Client: The site I have in mind centres on a phenylalanine in a loop of a Bacillus Mov34/MPN/PAD-1 family protein, and I have a 68-residue minibinder for it.

The target is: MSEILYFNTEEAVGVYLKTGLVDKIYQLCEEAYPNETGGILIGKYNSNFKHANVTMITGAPADSKAGRTWFYRGTTGLQELLDELWDTQDSYYLGEWHYHPDGVSSPSIQDLIEMKAISMNEEYNCPEPLLLIVGGSSIHQTFNCSVYIYLRDKNRLFPFLKSK

The starting binder is: MEKSLRKFIQELVEELEKRGISKEEYEKIVKIVAKRFIRKKPLTEEEKERLKKYGAIDKNGIIEIPKN

Modelled complex:
Amino acid sequence: MSEILYFNTEEAVGVYLKTGLVDKIYQLCEEAYPNETGGILIGKYNSNFKHANVTMITGAPADSKAGRTWFYRGTTGLQELLDELWDTQDSYYLGEWHYHPDGVSSPSIQDLIEMKAISMNEEYNCPEPLLLIVGGSSIHQTFNCSVYIYLRDKNRLFPFLKSK
Amino acid sequence: MEKSLRKFIQELVEELEKRGISKEEYEKIVKIVAKRFIRKKPLTEEEKERLKKYGAIDKNGIIEIPKN
Repeated sequence: MSEILYFNTEEAVGVYLKTGLVDKIYQLCEEAYPNETGGILIGKYNSNFKHANVTMITGAPADSKAGRTWFYRGTTGLQELLDELWDTQDSYYLGEWHYHPDGVSSPSIQDLIEMKAISMNEEYNCPEPLLLIVGGSSIHQTFNCSVYIYLRDKNRLFPFLKSK
Repeated sequence: MEKSLRKFIQELVEELEKRGISKEEYEKIVKIVAKRFIRKKPLTEEEKERLKKYGAIDKNGIIEIPKN
């Protein structure tokens, strides 16, 4: 059983994705194609906060809206889910994911603006949110993803590199 | 906020390890600190006493560990 492991050596932080989460994300993207979609990343840091463990993802909440080149993530049901996961698993919000149909897995300027806003929003309590972006499509057999961390003190999204 | 929770806890753990605190014990401290930042709820008296054991202070939602 293997986990997808991403490292960012510049900031001494890593991310682990629970096995099967990327496949679930790709399935959601296939279902939304040719529209964007997205959700949140949930899990927890390890005890010394050097690695984030993403253990669950959501799809788009029911009040979400999307087109071929844009996505607005709604909030329906998310707070109740996060409260339950904190109480039962010590898990919490870690970040966002969304889909660029037939596009690249790199963040746009708009993605940076949105991640900055999340990092400053007191309701999230997450100053360094993760961002997972899916590109490509199932129909073209080109699905790929990349993971970033927003660092507020540098106002940048930094990529994680896949471990060997 | 000047310092992220991640960087704060990384520094906290380094300081506790420098003082010889076991991993089993500093994990309890880290959970208390993470709860304070993530849930934004006041610490219980038991949690405050555990922080005080290591010289930690909760000042209006800001937890500080004095350096030796």

How do they meet?

Consultant: Every structure and effect I describe is computed by structure prediction, and none is measured. That phenylalanine, target F49, lies against binder L5, R6, I9 and Q10 on the first helix and V30 on the second. Binder R6 and K7 pair with acidic target residues, while the end of the second helix reaches target D83, W86, Y92 and N125. Changes are always to the binder, and each variant is compared with the reference, the best design so far.

Client: Is binding preserved, improved or reduced following R39F?

Consultant: Reduced, by prediction. R39, on the second helix, forms a salt bridge with target D83 and rests against W86. Phenylalanine could in principle lie against a tryptophan, but it has no charge to offer the aspartate, which may be the problem. The variant has no reliable placement on the target, so the starting design remains the reference.

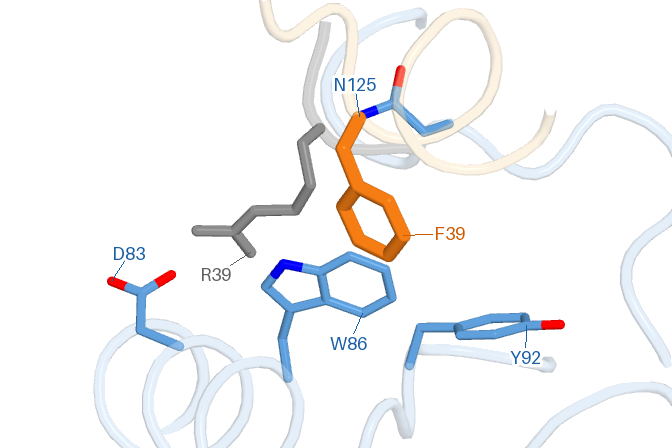
R39F near target D83, W86, Y92 and N125, with the old side chain in gray, the new one in orange and target residues in blue. Here and below, any dashes link polar atoms that lie close in one sampled model; a bond that most other predictions lack is treated as absent in the text.

Client: Is S4Y/R6E/Y26N/R39L bad news for binding?

Consultant: Yes, very bad news in the prediction, with no dependable complex. R6 normally pairs with target E11 and E128 and lies against V13, Y45 and F49, so a glutamate would bring negative charge to an acidic spot. That is a plausible cause, but the S4 hydrogen bond to target E128 and the R39 salt bridge are also at stake. Y26 only grazes target S47.

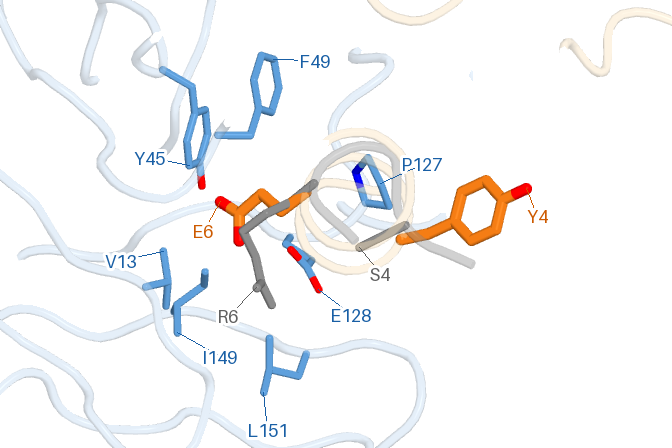
R6E and S4Y laid onto the earlier design's pose, near target V13, Y45, F49 and E128.

Client: Is L5N/V30L/R39Q/K40H an improvement or a regression?

Consultant: A large predicted regression, and the binder's position becomes uncertain. L5 and V30 both touch target F49; one turns polar and the other grows. Glutamine at 39 cannot make a salt bridge to target D83, and histidine replaces the lysine that hydrogen-bonds to target N125. Any of these could contribute.

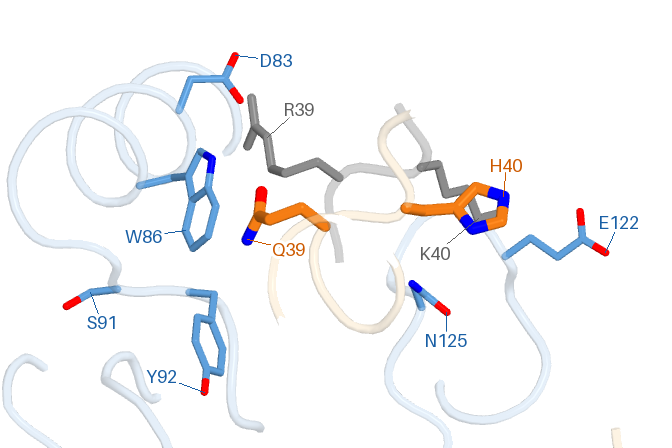
R39Q and K40H near target D83, W86, E122 and N125.

Client: Does S4P preserve, improve or reduce binding?

Consultant: It improves predicted binding. Serine, just before the first helix, hydrogen-bonds to target E128. Proline gives up that bond but sits against both P127 and E128 of the target. Its ring may supply a better fit or steady the start of the helix. This variant becomes the reference.

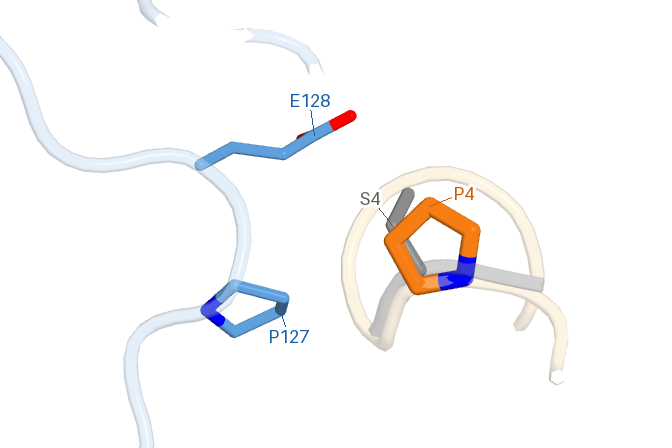
S4P beside target P127 and E128.

Client: Would M1Y/L5P/I9A/I38L be bad news?

Consultant: Yes, predicted binding falls sharply, and no trustworthy arrangement emerges. L5 and I9 cover target F49, and proline and alanine would probably cover it less well. I38 lies against target Y92 while its backbone bonds to N125, and leucine branches differently. M1 has no lasting contact. The effects cannot be separated here.

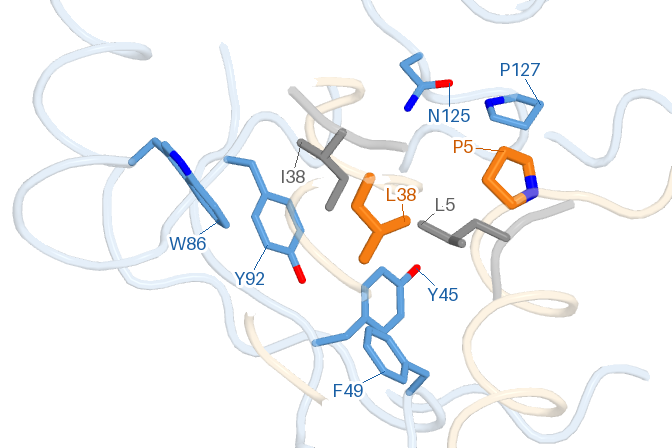
I38L and L5P near target Y45, F49, W86, Y92 and N125.

Client: Is R39K an improvement or a regression over the reference?

Consultant: A predicted improvement, and the new reference. Lysine keeps both the salt bridge to target D83 and the contact with W86, while binder Y26 and V30 now settle against target S47. Together with R39F, this suggests that positive charge suits the position. Perhaps the slimmer lysine lets the helix seat better, though its own partners are the same as arginine's.

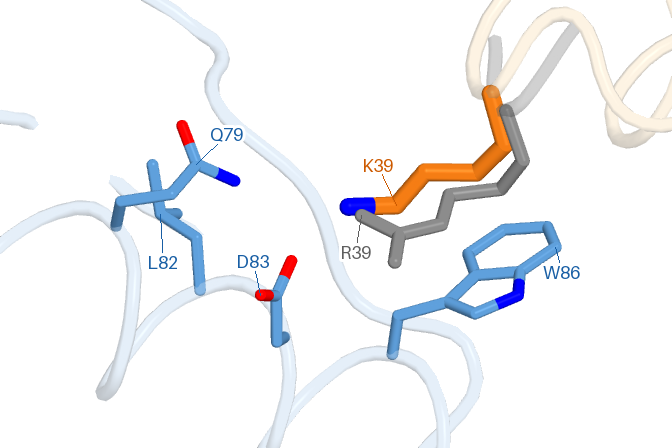
R39K near target L82, D83 and W86.

Client: With Q10V/K23L/K39W/K40A, is binding preserved, improved or reduced?

Consultant: Greatly reduced in the prediction, which cannot place the binder with confidence. Valine lacks the amide that Q10 uses to bond to the backbone of target F49. Tryptophan cannot replace the charge K39 presents to target D83, and alanine lacks the side chain K40 brings to N125. K23 hardly reaches target S47. Losing several polar links together is a likely explanation.

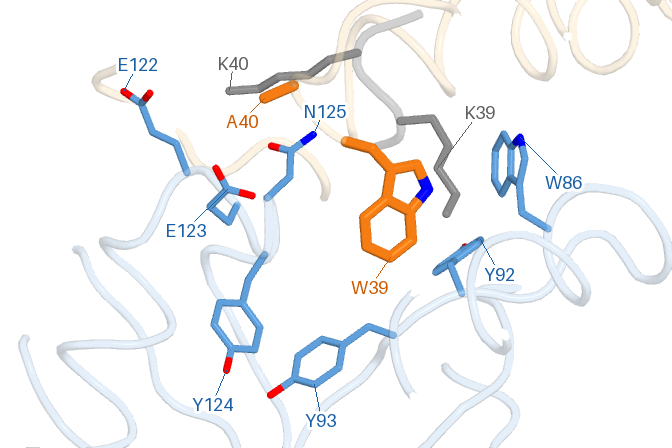
K39W and K40A near target W86, Y92, E122 and N125.

Client: Is Q10F/K23F/A34S bad news for the binder?

Consultant: Yes, the predicted loss is large, with no credible binding position. Q10 is my main suspect, since it lies against target F49 and K50, and phenylalanine cannot reproduce its hydrogen bond. K23 is marginal to the interface and A34 has no consistent contact, but their changes could still affect the binder's fold.

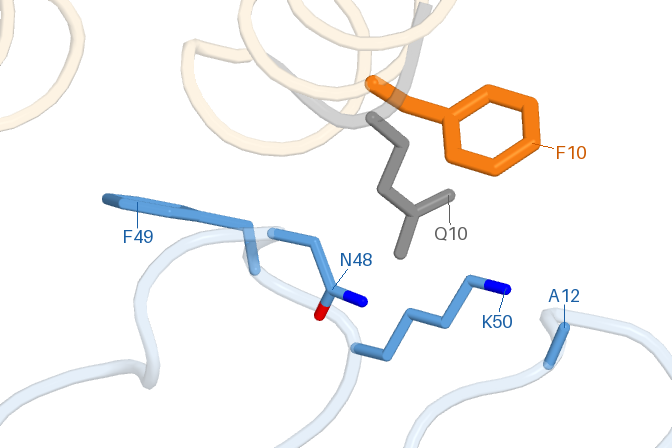
Q10F near target A12, N48, F49 and K50.

Client: Is K23E/I32A/K39R/N60D a step forward or back?

Consultant: A step back, as predicted. E23 gains a hydrogen bond to target S47, arginine at 39 retains the contacts with target D83 and W86, and positions 32 and 60 stay off the interface. The contacts do not explain the decline. It agrees with the earlier preference for lysine at 39, although the other changes may matter.

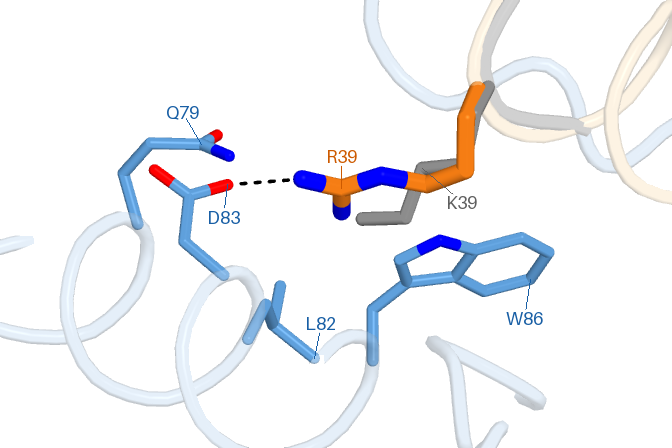
K39R near target L82, D83 and W86.

Client: Is binding preserved, improved or reduced after P4V/V13I/K35R/K40Q?

Consultant: Heavily reduced, by prediction, leaving no reliable structure of the pair. In the reference, binder P4 touches target E128, binder V13 touches target N48, K35 rests on target W86, and K40 bonds to target N125. V13I and K35R look mild, but both add bulk at a contact, while the others remove a rigid ring and a charge. No single cause stands out.

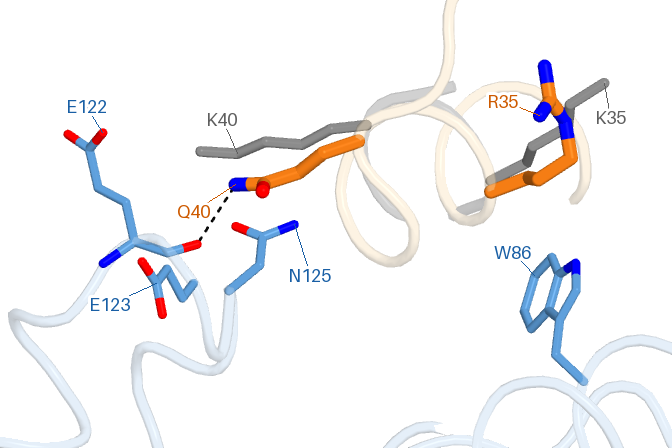
K40Q and K35R near target W86, E122 and N125.

Client: Does K7D/Q10K/I38M spell bad news?

Consultant: Yes, binding is predicted to be far worse, and the binder has no settled position. Aspartate at 7 would turn a salt bridge with target E11 into a meeting of like charges. Lysine replaces the Q10 amide at target F49, and flexible methionine replaces the branched isoleucine at target Y92. Each is a possible liability.

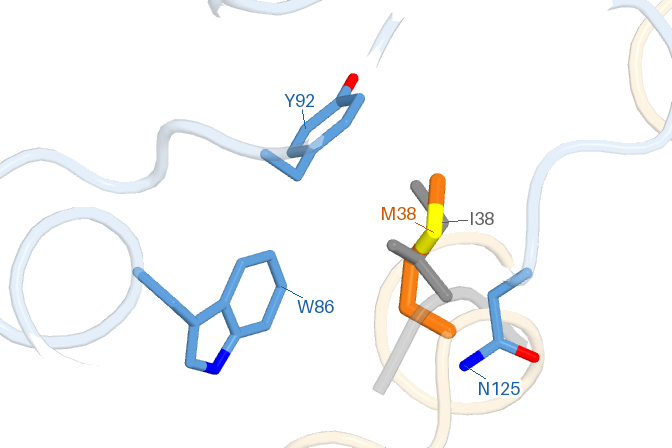
I38M near target W86, Y92 and N125.

Client: Is L5V/R6F/K23T/I38L an improvement or a regression?

Consultant: A severe predicted regression, without a convincing complex. Phenylalanine at 6 might suit target V13, Y45 and F49, but it cannot supply arginine's salt bridge to E128 or its side-chain hydrogen bonding. The side chains against target F49 and Y92, at 5 and 38, are also reshaped, as is the peripheral K23, so R6F cannot take all the blame.

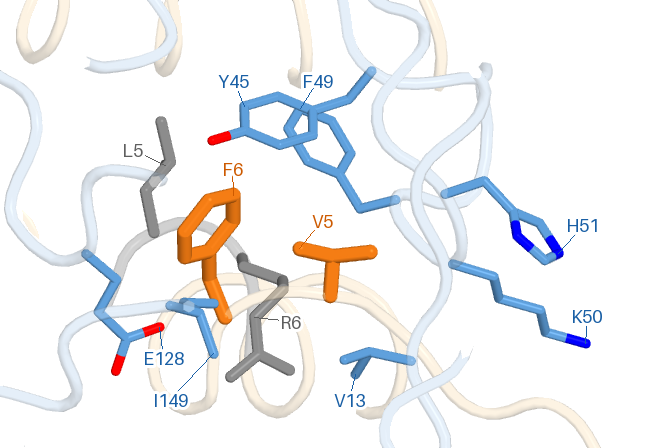
R6F and L5V near target V13, Y45, F49 and E128.

Client: Does P4S leave binding preserved, improved or reduced?

Consultant: Reduced, in the prediction. Serine recovers its hydrogen bond to target E128, which proline merely rests against, and still does worse. The comparison favors proline in both directions, so its shape or rigidity seems worth more here than that bond.

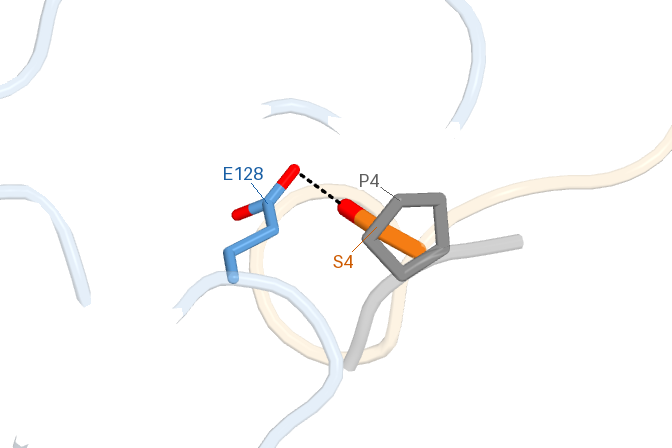
P4S beside target E128.

Client: Is Q10K on its own bad news?

Consultant: Yes, it brings a large predicted loss. Lysine still touches target F49 but loses the hydrogen bond to its backbone and the contact with target K50, whose positive charge may repel it. Binder R6 also loses its bond to the backbone of target E11. This single change shows how much the prediction depends on Q10, and it could account for much of the K7D/Q10K/I38M result.

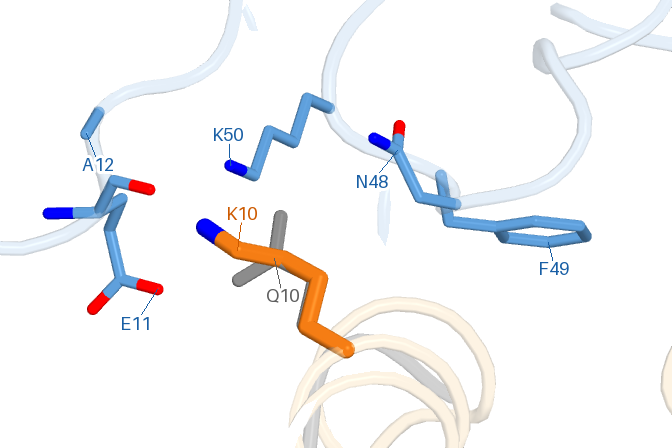
Q10K near target E11, N48, F49 and K50.

Client: Is L5I/I9V/R50Y an improvement or a regression?

Consultant: A predicted improvement, so all three changes enter the reference. I5 and V9 remain against target F49, and binder P4 regains contact with target P127. Binder position 50, on the third helix, has no regular target contact before or after. The branched hydrophobic pair may fit the ring better, but no change can be credited individually.

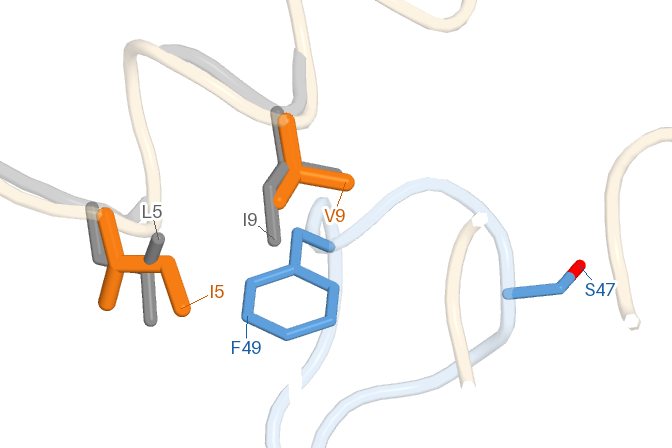
I9V and L5I near target S47 and F49.

Client: Is binding preserved, improved or reduced by Y26T/E27V/K39H/K40Y?

Consultant: Predicted binding is much reduced, and the placement is unreliable. Y26 and E27 both lie against target S47, and their replacements are shorter. K39, which in this reference rests on target W86 without the D83 salt bridge, and K40, bonded to target N125, both become rings. The second helix may lose its fit at both patches.

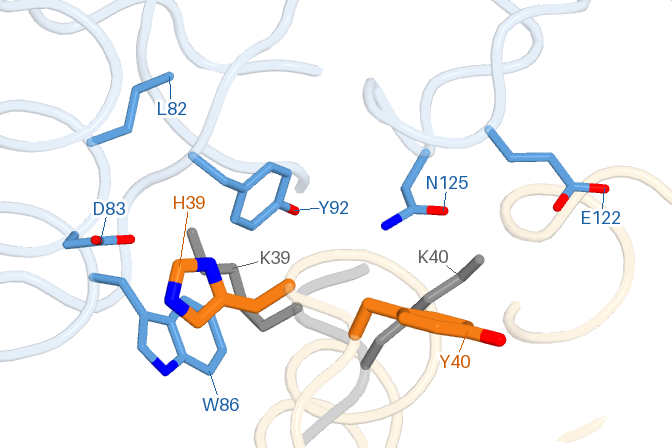
K39H and K40Y near target D83, W86, E122 and N125.

Client: Is E2K bad news?

Consultant: No, neither good nor bad in the prediction. Position 2 has no steady contact with either charge. Binder P4 slips away from target P127 at no evident cost, and the reference stays as it is.

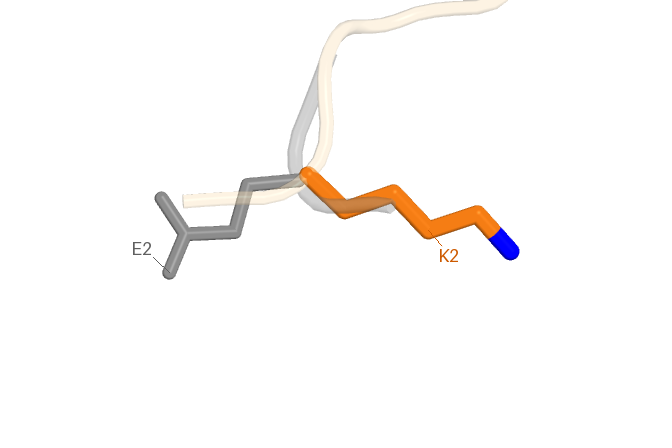
E2K, with no target residue close enough to be drawn.

Client: Is E2K/I21V/A34V/K41Q an improvement or a regression?

Consultant: A predicted improvement, and it becomes the reference. A34 only brushes target W86, whereas valine reaches F49, W86 and Y92, linking the site's aromatic patches. Q41 hydrogen-bonds to target W86, where lysine simply lay against it. Positions 2 and 21 stay off the interface, and P4 again loses target P127. Since E2K alone is neutral, A34V and K41Q are the likeliest contributors, though neither is isolated.

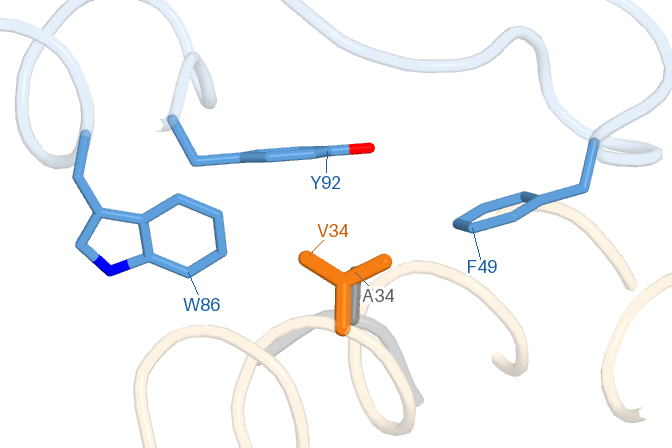
A34V near target F49, W86 and Y92.

Client: Following E64Q, is binding preserved, improved or reduced?

Consultant: Preserved, by prediction. Neither residue at this loop position holds a contact with the target. Binder R6 loses its bond to the backbone of target E11, so that loss alone probably does not explain the Q10K result. The change is not kept.

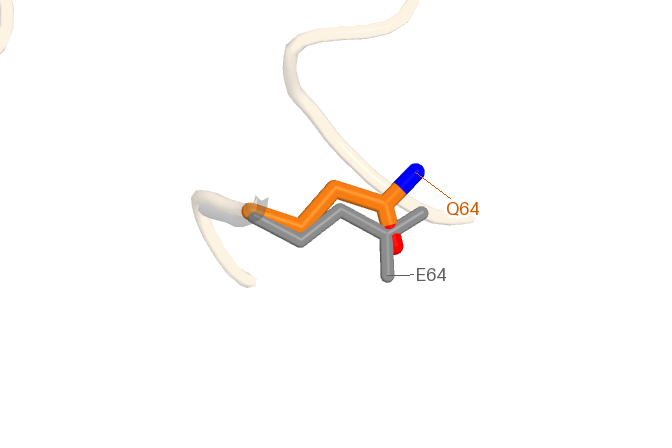
E64Q, with no target residue near enough to be drawn.

Client: Which design is best overall?

Consultant: The one carrying E2K/S4P/L5I/I9V/I21V/A34V/R39K/K41Q/R50Y. It is predicted to bind far better than the starting design, with a confidently modelled interface.

Its sequence is: MKKPIRKFVQELVEELEKRGVSKEEYEKIVKIVVKRFIKKQPLTEEEKEYLKKYGAIDKNGIIEIPKN

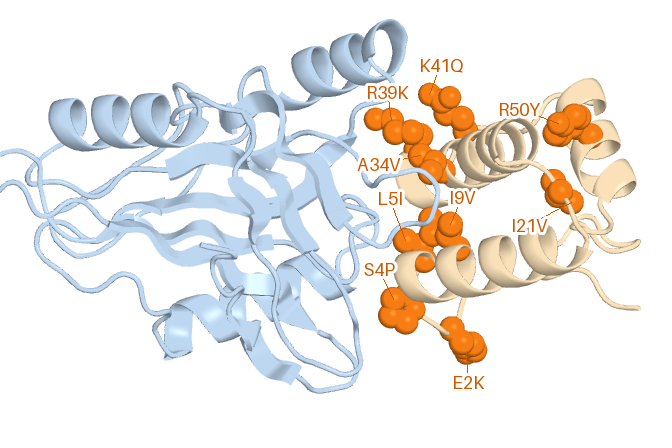
The whole final complex, with the target in pale blue, the binder in pale orange and the side chains that differ from the start as orange spheres.

Client: What does this target want from a binder?

Consultant: The predictions favor compact hydrophobic side chains around target F49, from binder I5, V9, V30 and V34. V34 also reaches target W86 and Y92, with I38 covering Y92. They favor glutamine at 10, bonded to the F49 backbone, and proline over serine at 4.

Around that core, the best design sets positive charges against target acids: R6 with E11 and E128, K7 with E11 and D153, K31 with D90, and K40 with E122. K40 also bonds to target N125. Beside target W86, lysine is preferred to arginine at 39, and Q41 supplies a hydrogen bond.

The clearest things to avoid are lysine at 10 and phenylalanine at 39. Acidic residues at 6 or 7, loss of K40, and polar or very small residues at 5 and 9 also look unfavorable, although that evidence comes only from combined changes.